# Mutating a minibinder against a DinB family protein

The surface covered by the binder is a patch of helices and loops, rich in aromatic side chains, on a DinB family protein from Planctomycetota. Every structure and binding effect described here was predicted computationally, and none was measured.

Target sequence: MASIHPELLRRPDSSEYFHYYDTYVRLVPDGRCLELLHGQVDTLKAVFSSVSEKEAMLVHAPYQWTLKQVVGHLIDTERVFADRMHRFASGETQPQTGMDQDLYVTHHDYDAPLLQSLVDELILCRQANIMLIGRLQPVAWDRQGQASAHKVSVRALIWMMVGHVIHHLNIVQKRLGRPINSL

Starting minibinder, 64 residues: MSEEYKAKVEELFSLLSRYLDGERADFTPAKRERIQAMYLEYLKHEAEENGTPFNPTANFADLF

Predicted structure:
């Protein structure tokens, strides 16, 4: 944490990611990306700590995924964004394929494991990603690659990772009938 | 960008957000084909504006 210069983790320019991903990037307040990257470990625990297996299997219109499938989707994106982060930080120039999120959620059968087991897996993925991010060379933050036909920087991937979790946890809190708070 | 194009982009991004958030009941095969066509039209327009190659095999369903 203390080894990352704040200017390296500045808000990415709009040119550093596909315009649609501003849906997630805009949810991260200026100056708080690193804090939230770490703090989301505890936020994930808190959000799901009181969710029973019965509640985790509910489907709430208009959404078709169970809450377990949502956590599974967060695991999928954490892994895919981390792989891209690692590759692009290495200077990888080969275009990376996109992720069909329905294919992933269906074939991993995320309703089968216990919810708390999925939350534990997501947290371990995040902790591994924190270690990756903490050892990036300064030049690596600006490196860009291509994924799903769109250019993206290492910096933007980090902001998308944090913002994507905020996005989905806001939906989870609404589905559980809870007040929406800044995550 | 024209107001018409901006409205098309907003419509597309709204549909993408709903799909990516797991709303599936409203996404029939025919609707998915329509969204795919809208997505390729958007990508073609952006490629022309930026002077970059257009990828006609891009698929909205694997956007991430």

The binder's first helix lay against target Phe18, His19 and Tyr20, and the following loop ran along target Pro62 to Gln64. Its second helix also met Phe18, while its C-terminal tail reached target Tyr24, Phe81 and Met99. In each round, a script mutated the best design so far, termed the parent sequence.

## 1. Y39G+L43Y

The Y39G+L43Y variant showed a large predicted loss of binding relative to the parent sequence. In the second helix, binder Tyr39 had rested on target Phe18 and hydrogen-bonded to His150, which binder Leu43 only grazed. The variant could not be placed reliably. Glycine removes the ring and tends to destabilize helices, but neither mutation was tested alone.

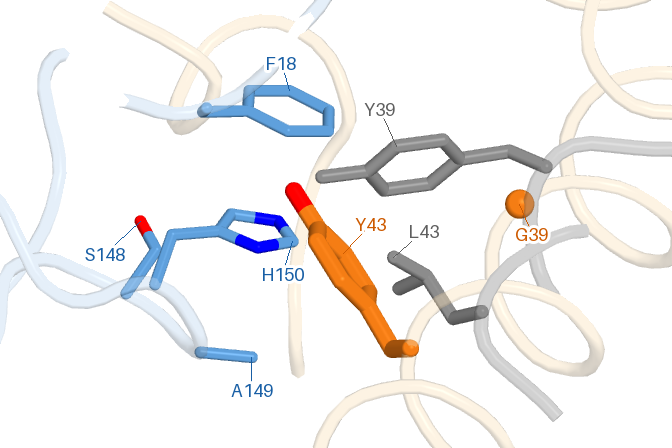
Y39G+L43Y near target Phe18 and His150, with old side chains gray, new ones orange and target residues blue. In every panel, a dashed line is a polar contact in that particular model; the discussion ignores those that don't recur across predictions.

## 2. A58R+F64M

Judged against the parent sequence, the modelled hold of A58R+F64M was looser. Binder Arg58 added a hydrogen bond to the backbone of target Ser148. At the binder's C-terminus, Met64 kept target Tyr24 and Phe81 and gained Tyr21, but lacked the phenylalanine's contacts with Thr77, Met99 and His164. Poorer packing there may have outweighed the new bond.

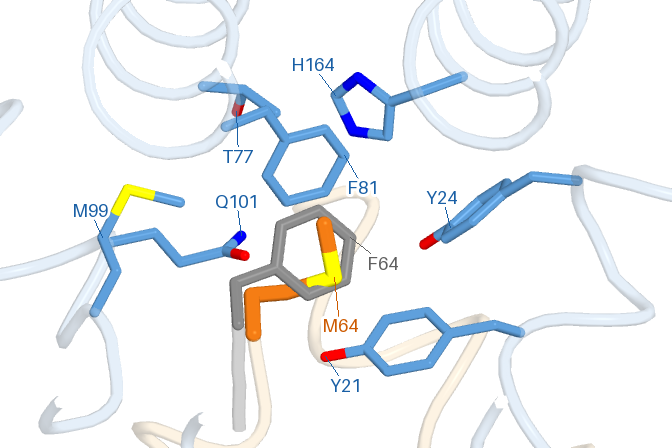
F64M among target Tyr21, Tyr24, Phe81 and Met99.

## 3. L20S

With L20S, the predicted strength of binding shrank. Binder Leu20, in the first helix, had packed against target Tyr20 and Gln101. Serine instead hydrogen-bonded to target Tyr24 and Gln101, suggesting that nonpolar cover for the Tyr20 ring was worth more than added polar bonds.

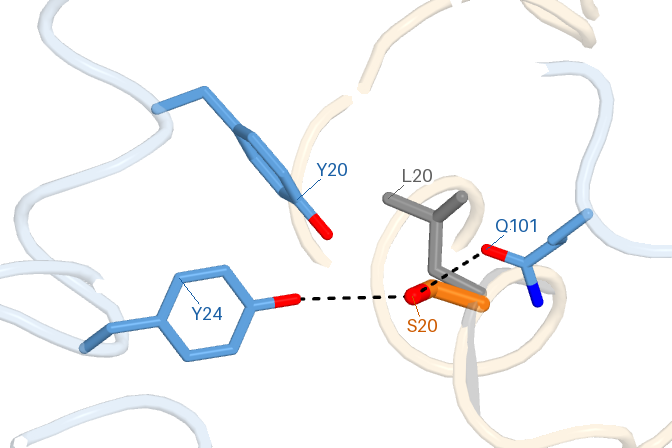
L20S beside target Tyr20, Tyr24 and Gln101.

## 4. L16I

With L16I included, the binder was predicted to outbind the parent sequence. Both side chains lay on target Tyr20, and hydrogen bonds elsewhere were traded, with binder Tyr42 gaining one to target His19 and binder Tyr19 losing one to target Asp102. Isoleucine may have fitted the ring better, although the contacts did not establish this. L16I was carried forward.

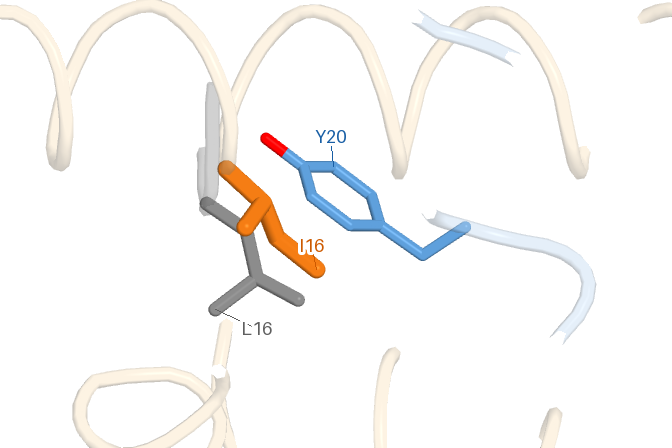
L16I against target Tyr20.

## 5. E23R+L63G

The E23R+L63G variant showed much poorer computed binding. Binder Glu23 had lain along target Pro62 and Tyr63, and binder Leu63, in the tail, against target Phe18 and Tyr20. No dependable binding mode emerged. Removing the leucine probably left those rings uncovered, though the charge reversal may also have contributed.

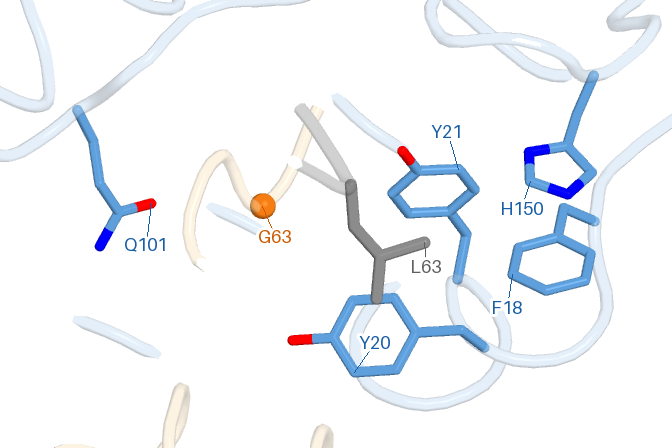
L63G near target Phe18, Tyr20 and Tyr21.

## 6. I16W

Once I16W was in the sequence, predicted affinity was far lower. Binder Trp16 reached target Phe18 as well as Tyr20, but the second helix lost its Leu43 contact with target Phe18 and its Tyr42 bond to target His19. The bulky indole may have crowded that helix away.

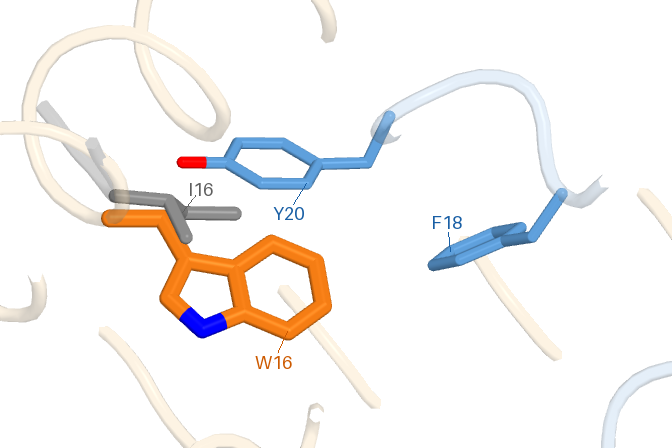
I16W beside target Phe18 and Tyr20.

## 7. I16V+L63E

For I16V+L63E, the result was a steep fall in predicted binding. Binder Val16 still met target Tyr20, whereas Glu63 gave up the leucine's packing on target Phe18 and Tyr20 and its backbone bond to Tyr21. A carboxylate suits an aromatic cleft poorly, making L63E the likelier cause.

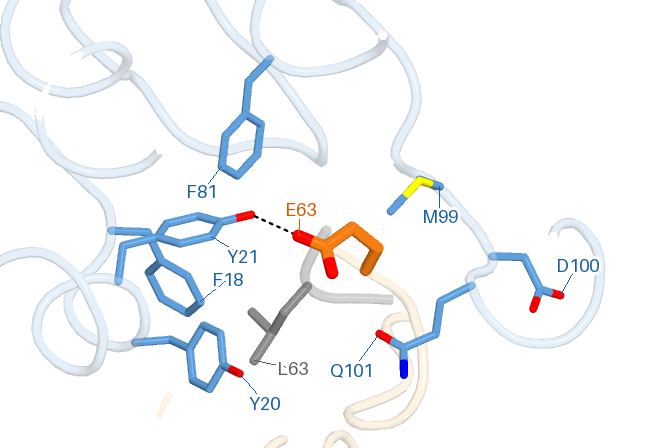
L63E near target Phe18, Tyr20 and Tyr21.

## 8. R24S+D26W

The modelled hold of R24S+D26W was about as firm as that of the parent sequence, which was retained. In the loop after the first helix, binder Ser24 lost the arginine's salt bridge to target Asp102 and most of its contact with Gln64, while binder Trp26 found no lasting partner. The salt bridge thus appeared dispensable.

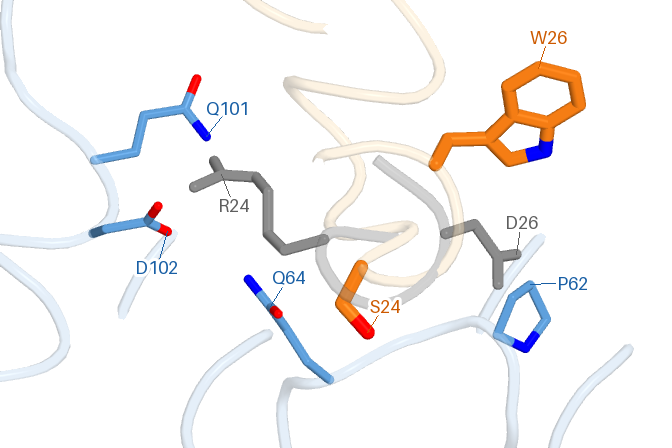
R24S+D26W near target Pro62, Gln64 and Asp102.

## 9. S17M

For S17M, the computed strength of binding dropped sharply. Binder Ser17 had sat against target Tyr20, and the methionine variant yielded no trustworthy complex. This face of the first helix probably lay too close to the target to admit a long side chain.

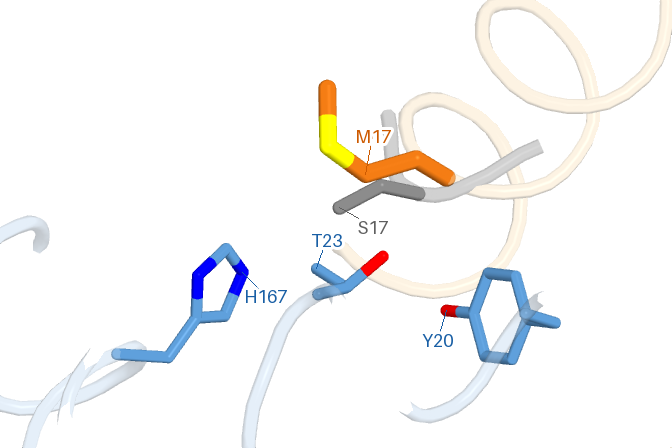
S17M near target Tyr20, Thr23 and His167.

## 10. D21G+D62E

Carrying D21G+D62E, the binder was expected to fall far short of the parent sequence. Binder Asp21, ending the first helix, had hydrogen-bonded to target His167 and packed against it, His168 and Ile171; glycine offered only a backbone bond to His167. Binder Glu62 gained contacts along target Gly98 to Asp100, but brought its negative charge near Asp100. Either the lost packing or the repulsion could have been responsible.

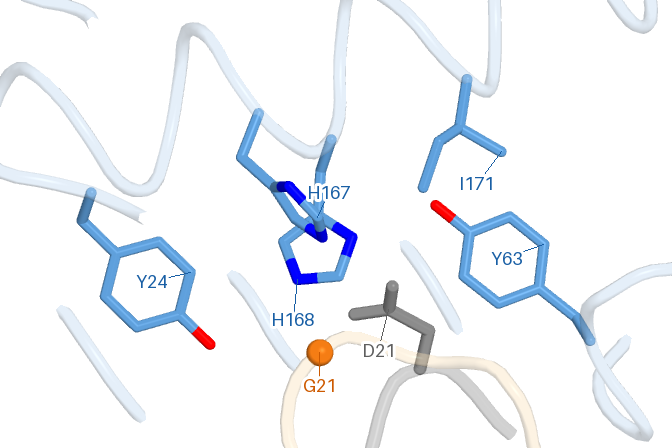
D21G near target His167, His168 and Ile171.

## 11. Y39W

The Y39W variant showed poorer predicted binding. Tryptophan still lay on target Phe18, but neighbouring binder residues Tyr42 and Leu43 lost their contacts with target His19 and Phe18, respectively. The larger ring may have unseated the second helix.

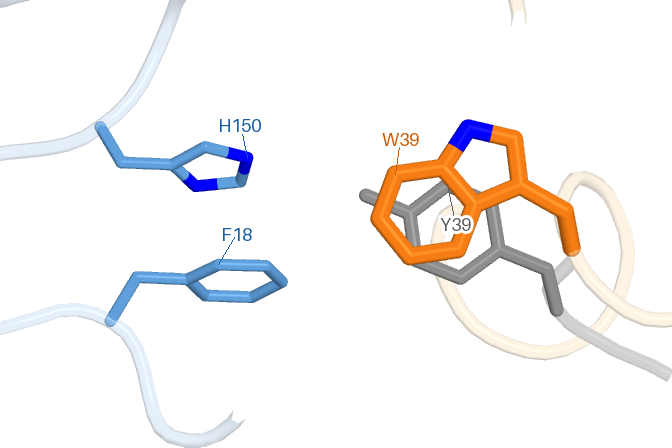
Y39W beside target Phe18 and His150.

## 12. A25K+D62K

Once A25K+D62K was in the sequence, computed affinity was higher, and both mutations were kept. Binder Lys25, like the alanine before it, only skimmed the target. Binder Asp62 had made little contact in the parent sequence, whereas Lys62 packed against target Asp100 and formed a salt bridge with it. Charge complementarity was a plausible explanation, although D62K was not isolated.

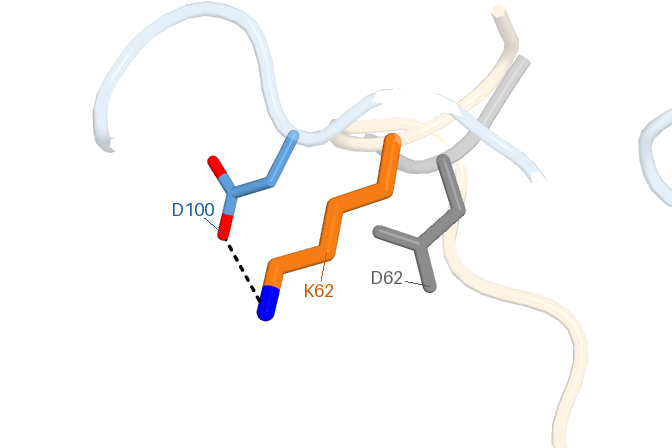
D62K beside target Asp100.

## 13. R24D+F64I

For R24D+F64I, the predicted result was near parity, and the parent sequence stood. Binder Asp24 gave up the salt bridge to target Asp102, and the bridge from binder Lys62 to target Asp100 also disappeared. Binder Ile64 kept target Tyr24, Phe81 and Met99, exchanging Tyr21 and His164 for Thr77. The pocket apparently did not require an aromatic ring.

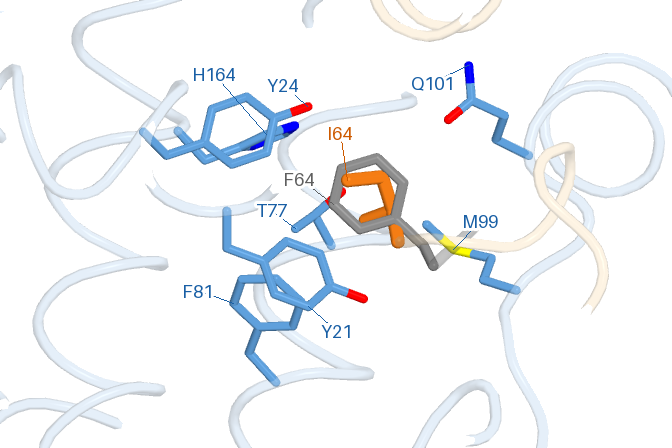
F64I among target Tyr24, Thr77, Phe81 and Met99.

## 14. G22A+F64I

Judged against the parent sequence, the modelled hold of G22A+F64I was firmer, and the pair was adopted. Binder Ala22 preserved the glycine's backbone bond to target Gln64 and added packing against Trp65, presumably through its methyl group. Binder Ile64 again met target Tyr24, Phe81 and Met99. As in round 13, binder Tyr39 and Leu43 engaged target His150 and the Lys62 salt bridge was lost. The comparison hinted at a benefit from Ala22, but position 24 also differed between these variants.

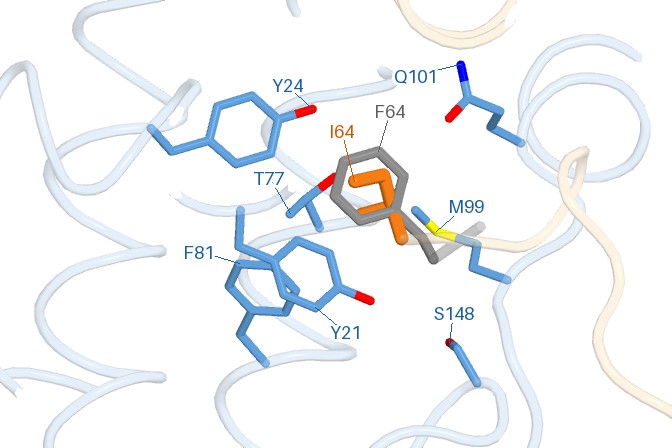
F64I beside target Tyr24, Phe81 and Met99.

## 15. K25P

With K25P, the predicted strength of binding fell greatly. Binder Lys25 had only brushed target Gln64 and proline made no steady contact, yet the binder adopted a different pose. Proline restricts the backbone and may have distorted the loop bearing binder Ala22 and Glu23.

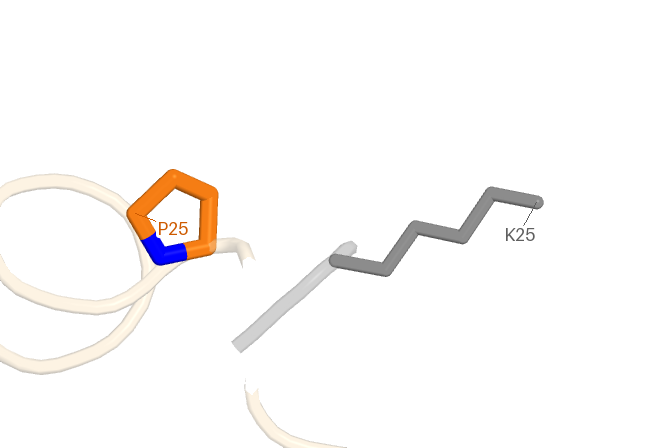
K25P, with the old binder overlaid on the new pose and no target residue near enough to draw.

## 16. R18G+K25P

With R18G+K25P included, the binder was predicted to underperform the parent sequence by a wide margin. Neither arginine nor glycine at binder position 18, in the first helix, held a persistent contact, and the pose again changed. Proline alone had sufficed for such a loss, so the effect of R18G remained unresolved.

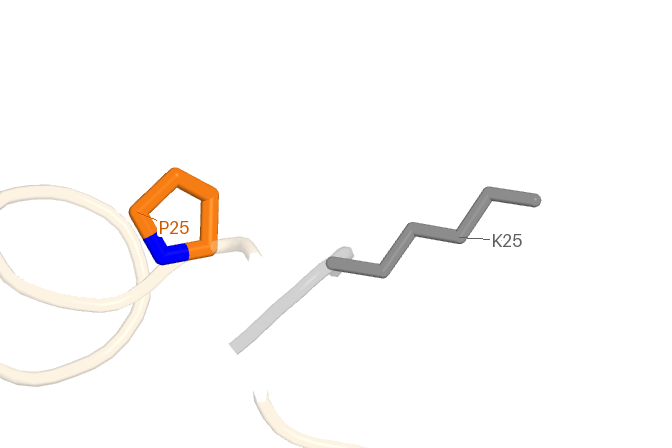
R18G+K25P, drawn at K25P with the old binder overlaid on the new pose and no target residue within range.

## The final design and the target's preferences

The best design came from round 14 and carried L16I+G22A+A25K+D62K+F64I. Its interface was modelled with confidence, and its predicted binding was far better than that of the starting design.

Final sequence: MSEEYKAKVEELFSLISRYLDAERKDFTPAKRERIQAMYLEYLKHEAEENGTPFNPTANFAKLI

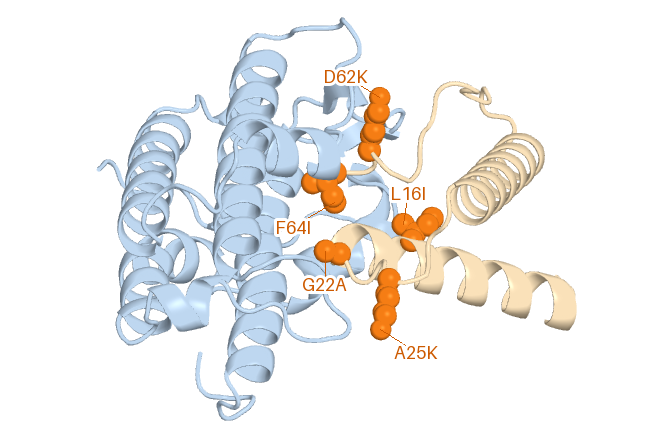
The final complex, with the target pale blue, the binder pale orange and side chains that differ from the start as orange spheres.

The predictions favored close nonpolar packing around target Phe18 and Tyr20, supplied by binder Phe13, Ile16, Leu20 and Leu63, with a small serine at position 17 and with Tyr39, Tyr42 and Leu43 from the second helix. A branched or aromatic hydrophobe at binder position 64 suited the pocket at target Tyr24, Phe81 and Met99. At the edges, the preferred design kept binder Asp21 against target His167 and Ala22 against target Trp65. It placed binder Lys62 beside target Asp100, although their salt bridge did not persist, and binder position 24 tolerated varied side chains.

The predictions disfavored tryptophan at binder positions 16 and 39, methionine at 17, serine at 20 and proline at 25. Less certainly, since these changes came in pairs, they argued against glycine at 21, 39 or 63, glutamate at 62 or 63, and methionine at 64.